# Substitutions in an antibody Fv directed at a glyoxalase

The target is a glyoxalase from unclassified Paracoccaceae.

Target sequence: MRLDHIQLAIPQDSEDTCREFWVHCLQFKEIEKPENLKLRGGAWFHKEAVEIHLGVETPFFAAKKAHPGIAVKDIHALAGHLEQQGFSVIWDTALPDRDRFFTTDPVGNRIEFLGDT

Starting Fv, with the heavy chain (HC) and light chain (LC) each numbered sequentially: VH: EVQLQESGPSLVKPSQTLSLTCSVTGDSSKLYEWSWIRKFPGNKLEYMGYIYPAGITSYHPSLKSRISITRDTSKNQHYLQLSSVTTEDTATYYCANFPLYYWGEGTLVTVSA VL: DIVLTQSPATLSVTPGDSVSLSCRASQSIKFLLHWYQQKSHESPRLLIKYASELESGIPSRFSGSGSGTDFTLSINSVETEDFGMYFCQQKVGELWTFGGGTKLEIK

The predicted pose of the binder on its target:
Amino acid sequence: MRLDHIQLAIPQDSEDTCREFWVHCLQFKEIEKPENLKLRGGAWFHKEAVEIHLGVETPFFAAKKAHPGIAVKDIHALAGHLEQQGFSVIWDTALPDRDRFFTTDPVGNRIEFLGDT
Amino acid sequence: EVQLQESGPSLVKPSQTLSLTCSVTGDSSKLYEWSWIRKFPGNKLEYMGYIYPAGITSYHPSLKSRISITRDTSKNQHYLQLSSVTTEDTATYYCANFPLYYWGEGTLVTVSA
Amino acid sequence: DIVLTQSPATLSVTPGDSVSLSCRASQSIKFLLHWYQQKSHESPRLLIKYASELESGIPSRFSGSGSGTDFTLSINSVETEDFGMYFCQQKVGELWTFGGGTKLEIK
């Protein structure tokens, strides 16, 4: 088995705001949705082995604990870039042999980034 | 360039609510989260908490029962309320961006009868 | 809470001296330490990020070192504009704390 994608919920009419995070900040490429799914709203993004789907949910509540964990090659450069672009970076030290931080996408979804071991 | 300015009363009586406004001017397009910090007499700094996009907040545990941080995005303003104040809440209050890279000028609030 | 202990509380020096300010954490914070300067009647100013990264616009006479629990801010050849308070801050999780500060004053 392999992970195909992760879907995150977003509020109605938030796709452009989310593109600032996923496309412009994180450099994901937007994937065209199948035509029959375009009327539902949302957006699909891809970078390397990671595919993220944003689905509109009404009413919207960001999950407090559920989140994707994404491994990155240069976590310190990513953290600096996120801070420069105005996104939160919250480091922890719970993993003694691996650096990690959490961020929040523009609609409140929690995202974890981890460095390579 | 972002400029932050605190405003509100400089004198508050014990048991009342301290209310401050942070006004943000300039290019705030890269600033999504806002923090409040205070400096006590004797140069002790305390991080009070912050507000995320969508109004999500996080507060220092010692303040959690008395603090409220809110915002009005249409006015580019953020607000601090601290209820049931005592003389121990006398401090200079600062607003800042979330990572504390840009600070306001600070406003002294004295709590006395 | 992670407690940060700064030493000395006061450091009296002559312009041109080189100095080191200490910050010790009550538990490991890895590299997650910032240094701030606050001059009289001014707001705090960020000097050093993540233990050793010099903030843009800060003079190169400032440097930071250390990791884990023991951290140092160094100022090579102190200038008259450097006198004031210096604070360390830890950035672990959401409960950020500051050290008690070191006052750098003219001898």

All structures and outcomes here are computed predictions that have not been tested experimentally.

## CDR-L1 and CDR-H2

The first candidate, LC K30H + L32Q in CDR-L1, is far inferior to the starting design by the score. In the starting design, LC K30 forms a salt bridge with target D99, hydrogen-bonds to the L95 backbone and rests against T93, while LC L32 lies against target W91. The candidate cannot be placed reliably on the target. Losing the positive charge, the nonpolar contact or both could be responsible.

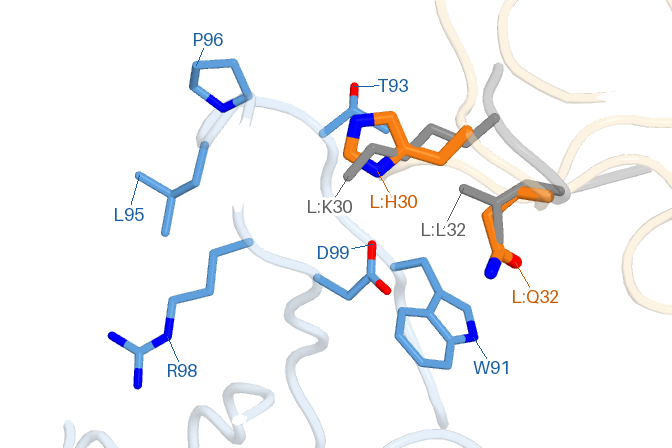
LC K30H + L32Q near target W91, T93, L95 and D99, with old side chains in gray, new ones in orange and target residues in blue. The close-ups each come from a single predicted structure, whose polar contacts are dashed; the description keeps to bonds found in a majority of the models.

HC A54S, in CDR-H2, gives a predicted gain and becomes the baseline, the design on which further substitutions are made. Alanine only grazes target V107, whereas serine sits against G108, where a small polar group may suit the loop backbone. HC Y32, P53 and P99 gain contacts with target P106, T104 and G86, respectively. Meanwhile, HC F98 leaves target S88 and I90, and LC K30 loses its backbone hydrogen bond, so the benefit may reflect a wider adjustment.

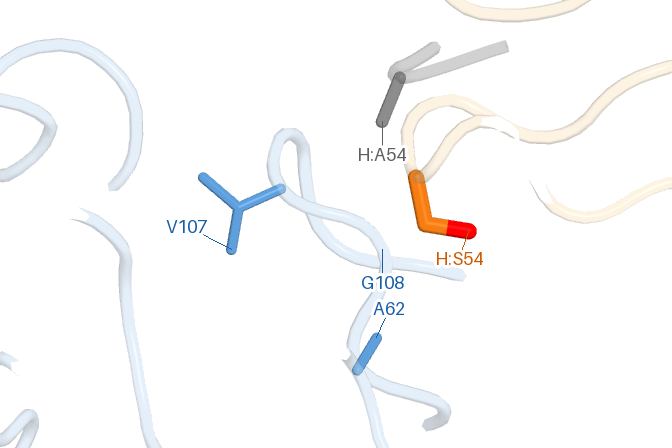
HC A54S beside target V107 and G108.

## CDR-H1 and the surrounding loops

Predicted affinity decreases sharply with HC Y32P + P53R + F98P + LC K30R, which alters all three HC loops and CDR-L1. In the baseline, HC Y32 covers target G86, F87 and P106, HC P53 meets T104, and HC F98 has no stable partner. No dependable binding mode emerges, although arginine preserves the charge at LC 30. Adding two prolines and removing another may distort the loops.

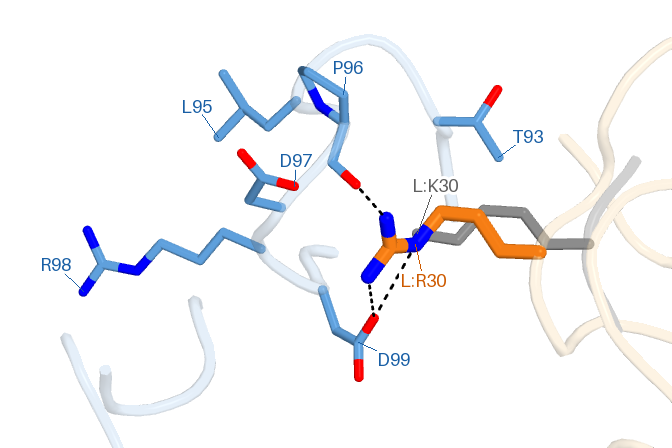
LC K30R near target T93, L95 and D99.

HC Y32F + LC G93D produces a large predicted loss. Phenylalanine fails to hold the tyrosine's contacts, and HC P53 and P99 also disengage, although HC F98 returns to target S88 and I90. In CDR-L3, the new aspartate keeps the backbone hydrogen bond to target W91 but lies close to target D92. Both charge repulsion and the lost HC packing are plausible causes.

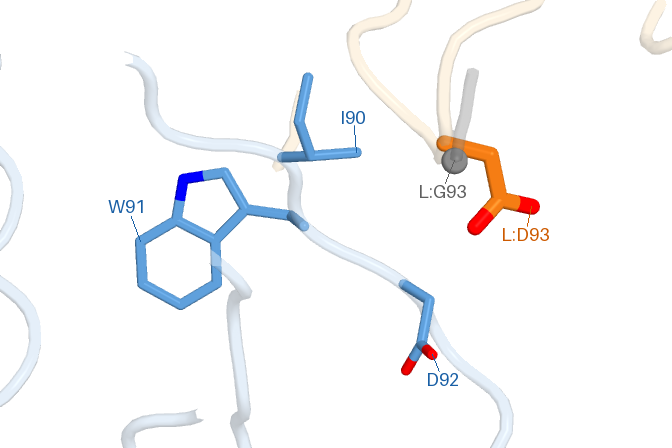
LC G93D alongside target I90, W91 and D92.

HC Y32I + LC K30F underperforms severely in silico. The pair removes both the aromatic ring over target G86, F87 and P106 and the lysine that pairs with target D99. Phenylalanine cannot replace a salt bridge, but with no reliable placement of this candidate, the cause remains uncertain.

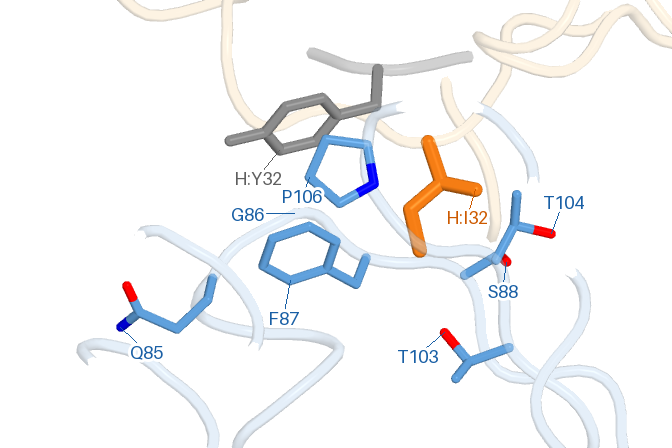
HC Y32I, laid onto the baseline pose, near target G86, F87 and P106.

## CDR-H2, CDR-H3 and CDR-L3

By the score, HC Y50D + S54N + LC L32Y + G93F is inferior to the baseline. Several contacts are added: HC N54 hydrogen-bonds to the target G108 backbone, LC Y32 reaches T93, and LC F93 lies along D92 to A94. However, HC position 50 loses its faint contact with target I90, the hydrogen bonds from HC E33 to target S88 and HC Y101 to target E83 disappear, and LC F31 leaves W91. The bulkier side chains may gain local contacts at the expense of the overall fit.

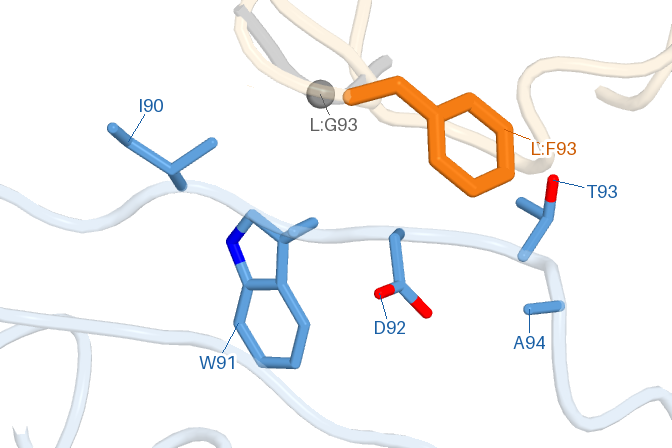
LC G93F beside target W91, D92, T93 and A94.

A large predicted loss follows HC K30R + L100N. In the baseline, HC K30 in CDR-H1 touches target Q85, and HC L100 in CDR-H3 rests on Q84 and G86. The candidate has no well-defined bound position. Replacing leucine with a polar amide is the greater chemical change, but its effect is not isolated.

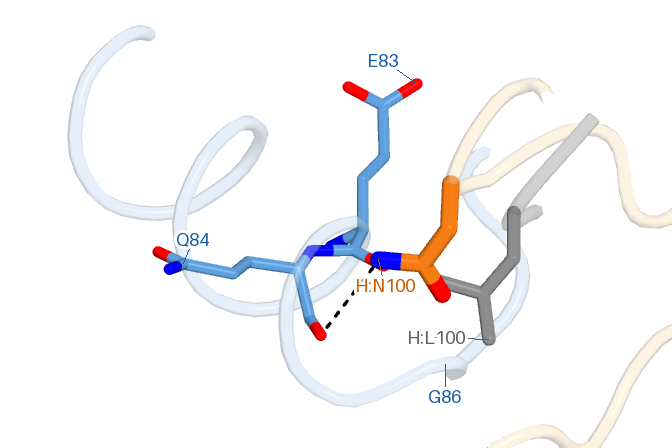
HC L100N near target E83, Q84 and G86.

With HC Y32P + LC G93A, predicted affinity decreases. Alanine retains the backbone bond to target W91, but proline keeps none of the tyrosine's contacts. HC K30 and P99 also withdraw from target Q85 to F87, while HC F98 regains S88 and I90. The loss may stem from poorer coverage around target G86.

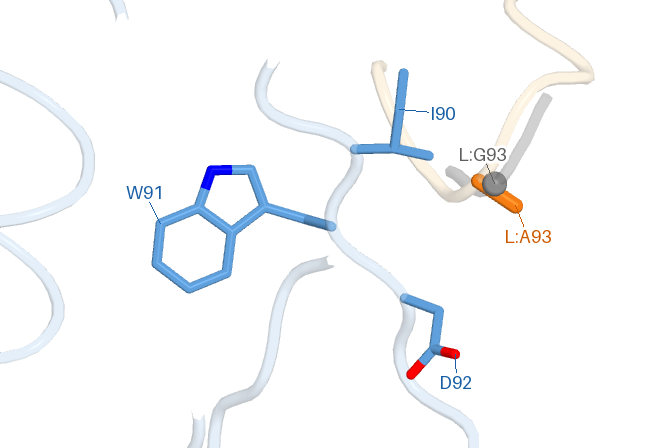
LC G93A next to target I90, W91 and D92.

## The target surface around G86, S88 and T104

HC E33A + Y52E outperforms the baseline in silico and is carried forward. In CDR-H1, position 33 exchanges a hydrogen bond to target S88 for a backbone-to-backbone bond with G86. In CDR-H2, a tyrosine that only brushes target I90 and T104 becomes a glutamate that hydrogen-bonds to S88 and T104, whose hydroxyls are natural partners for a carboxylate.

The pose shifts as well. HC L31 now meets target E20, F87 and P106, while HC Y32 leaves F87 and P106, and HC K30 leaves Q85. The two substitutions may cooperate by relocating an acidic group.

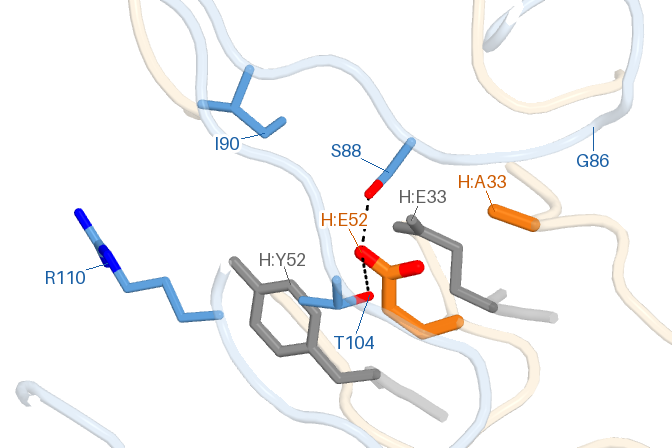
HC E33A + Y52E with target G86, S88, I90 and T104.

HC S29P + Y32A, both in CDR-H1, is superior by the score and becomes the baseline. Serine has no steady partner, whereas proline lies against target Q85 and G86, the residues HC Y32 was covering. Alanine keeps the G86 contact, and HC E52 settles against target S88. Earlier candidates that replaced HC Y32 all lost ground, so the shifted pose or the accompanying proline may be what makes the ring dispensable.

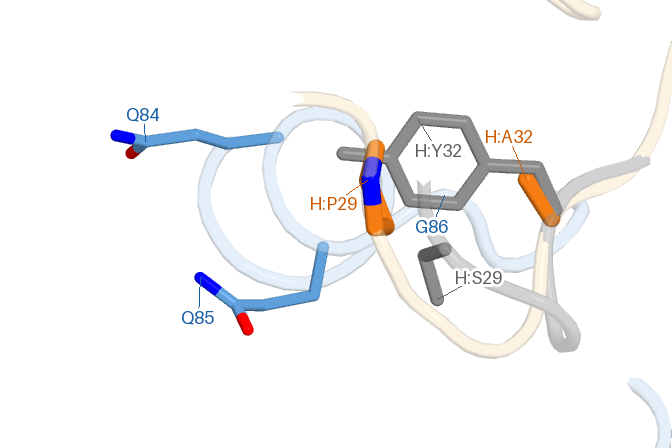
HC S29P + Y32A beside target Q84, Q85 and G86.

## Aromatic contacts along target S88 to W91

LC Y50M + G93S leaves predicted affinity about the same and is not adopted. In CDR-L2, methionine preserves packing against target W91 but gives up the tyrosine's hydrogen bonds to E83 and W91. Serine maintains the backbone bond to W91. Nonpolar contact may therefore be enough at LC 50 in this setting.

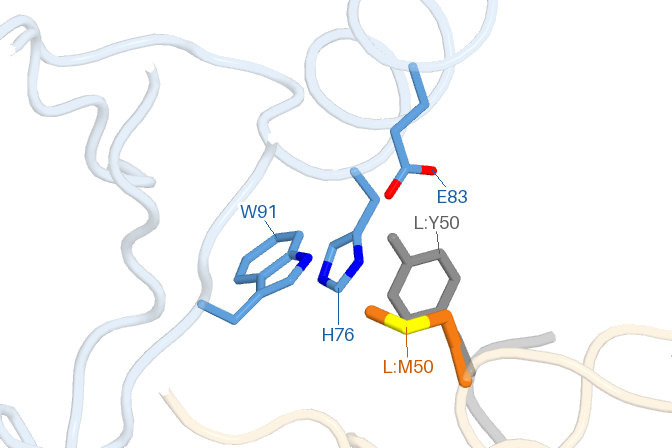
LC Y50M among target H76, E83 and W91.

HC E52K + LC F31M results in a predicted loss. Lysine still touches target T104 but forms neither of the glutamate's hydrogen bonds, and HC I56 loses target G108. In CDR-L1, methionine fails to maintain the phenylalanine's contacts with target H76, W91 and D99. Either the charge reversal or the missing ring could account for the result.

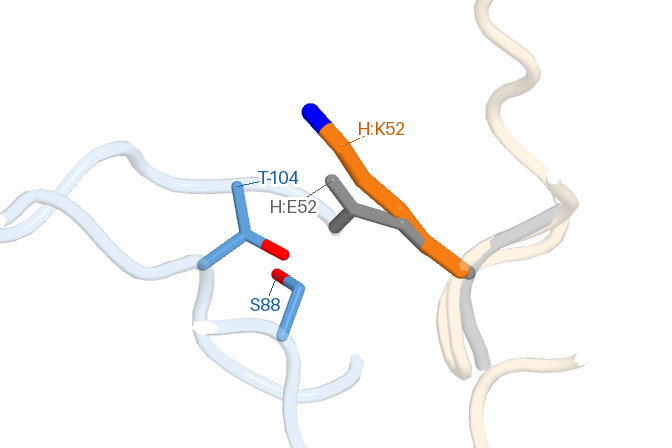
HC E52K facing target S88 and T104.

HC F98V + LC G93A is far inferior by the score. In this baseline, HC F98 in CDR-H3 spans target S88, V89 and I90. Valine makes no stable contact, probably because it is too short, and a new contact between LC W96 and target I90 does not compensate. LC A93 keeps its backbone bond, which points toward the lost ring, although both candidates containing LC G93A underperform.

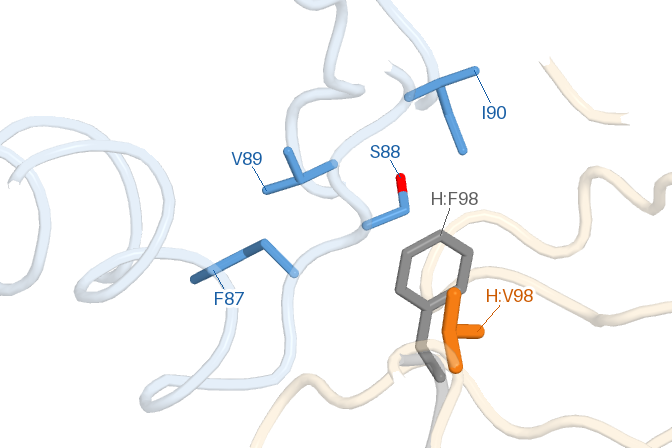
HC F98V near target S88, V89 and I90.

## The target surfaces around E20, P106 and E83

Predicted affinity increases with HC K30R + P53Y + P99S + LC K91A, and all four substitutions enter the baseline. Where lysine hardly reaches target E20, arginine forms a salt bridge with it and a hydrogen bond to T17 on the same helix. HC Y53 turns a marginal contact with target P106 into firm packing. HC S99 loosens its position's contact with target E83 as LC Y50 packs against that residue, and LC 91 in CDR-L3 stays peripheral.

The arginine and tyrosine are plausible contributors, but neither is tested alone. HC K30R also appeared in a large predicted loss, so its companions or the pose probably matter.

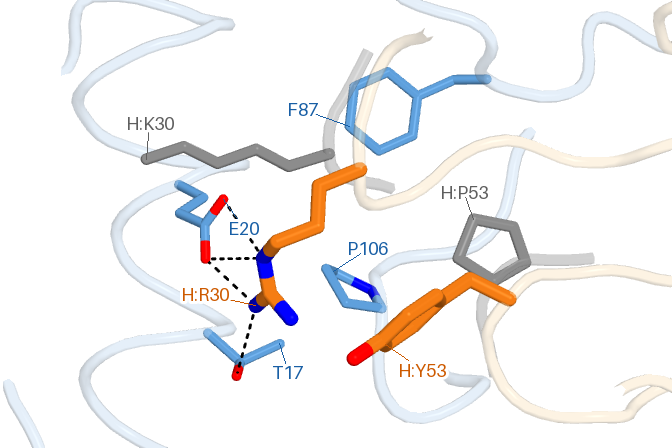
HC K30R + P53Y with target T17, E20, F87 and P106.

HC L31W + F98Y + LC L32M + Y50F underperforms by a wide margin in silico. HC W31 and LC M32 touch the same target residues as the leucines they replace. HC Y98 gains a hydrogen bond to the target V89 backbone but loses I90, as does HC Y50, and HC A32 leaves G86. LC F50 loses the hydrogen bonds to target E83 and W91 and most of the packing. Weaker packing around I90 and W91, or crowding by the tryptophan, may outweigh the new bonds, including those from LC K30 to the target backbone.

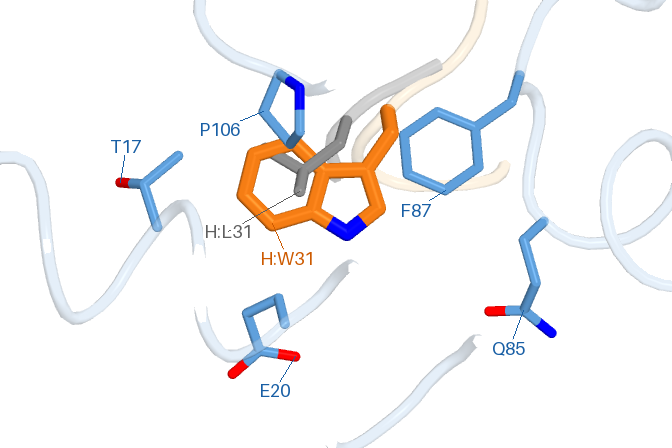
HC L31W among target T17, E20, F87 and P106.

HC Y53F + LC Y50M is about level with the baseline by the score and is not retained. Phenylalanine rests on target P106 as tyrosine does, suggesting that the hydroxyl adds little. Methionine again keeps contact with target W91 without the hydrogen bonds. HC S99 gains a hydrogen bond to target E83, which may partly compensate, while HC Y50 loses I90.

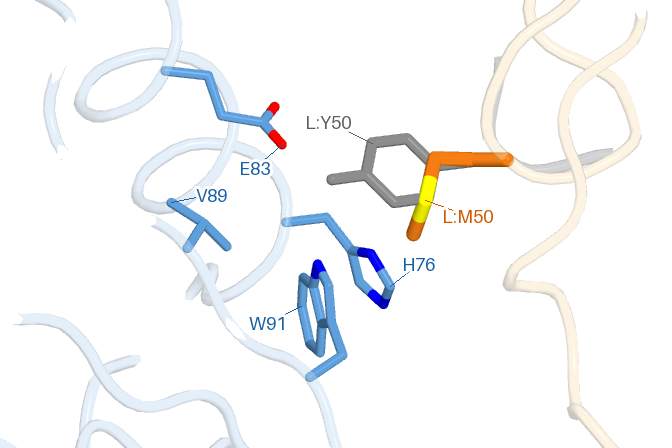
LC Y50M near target H76, E83, V89 and W91.

## The interface as a whole

The best design carries HC S29P + K30R + Y32A + E33A + Y52E + P53Y + A54S + P99S + LC K91A. It is far superior to the starting design by the score, and its interface is predicted with confidence.

Final sequence: VH: EVQLQESGPSLVKPSQTLSLTCSVTGDSPRLAAWSWIRKFPGNKLEYMGYIEYSGITSYHPSLKSRISITRDTSKNQHYLQLSSVTTEDTATYYCANFSLYYWGEGTLVTVSA VL: DIVLTQSPATLSVTPGDSVSLSCRASQSIKFLLHWYQQKSHESPRLLIKYASELESGIPSRFSGSGSGTDFTLSINSVETEDFGMYFCQQAVGELWTFGGGTKLEIK

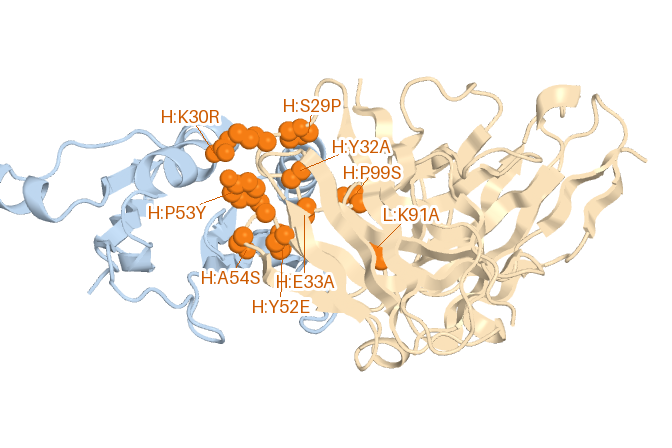
The final complex, with the target in pale blue, the binder in pale orange and side chains that differ from the start as orange spheres.

In CDR-H1, the predictions favor arginine at HC 30 facing target T17 and E20, and leucine at HC 31 against F87 and P106. Compact residues at HC 29, 32 and 33 fit around target G86. Elsewhere, they favor glutamate at HC 52 for the hydroxyls of target S88 and T104, an aromatic ring at HC 53 over P106, and serine at HC 54. Phenylalanine at HC 98 covers target S88 to I90, and HC Y101 bonds to E83.

On the LC, the favored pattern is lysine at 30 paired with target D99, with phenylalanine at 31 and leucine at 32 around target W91. Tyrosine or methionine serves at LC 50. Glycine at LC 93 bonds to W91 through its backbone, and serine appears tolerated there.

The predictions disfavor candidates that replace LC K30, put an acid beside target D92, reverse the charge at HC 52 or shorten HC 98, as well as those that add bulk at HC 31 or LC 93. These preferences come mostly from combined substitutions and, as HC 32 suggests, may change when the pose shifts.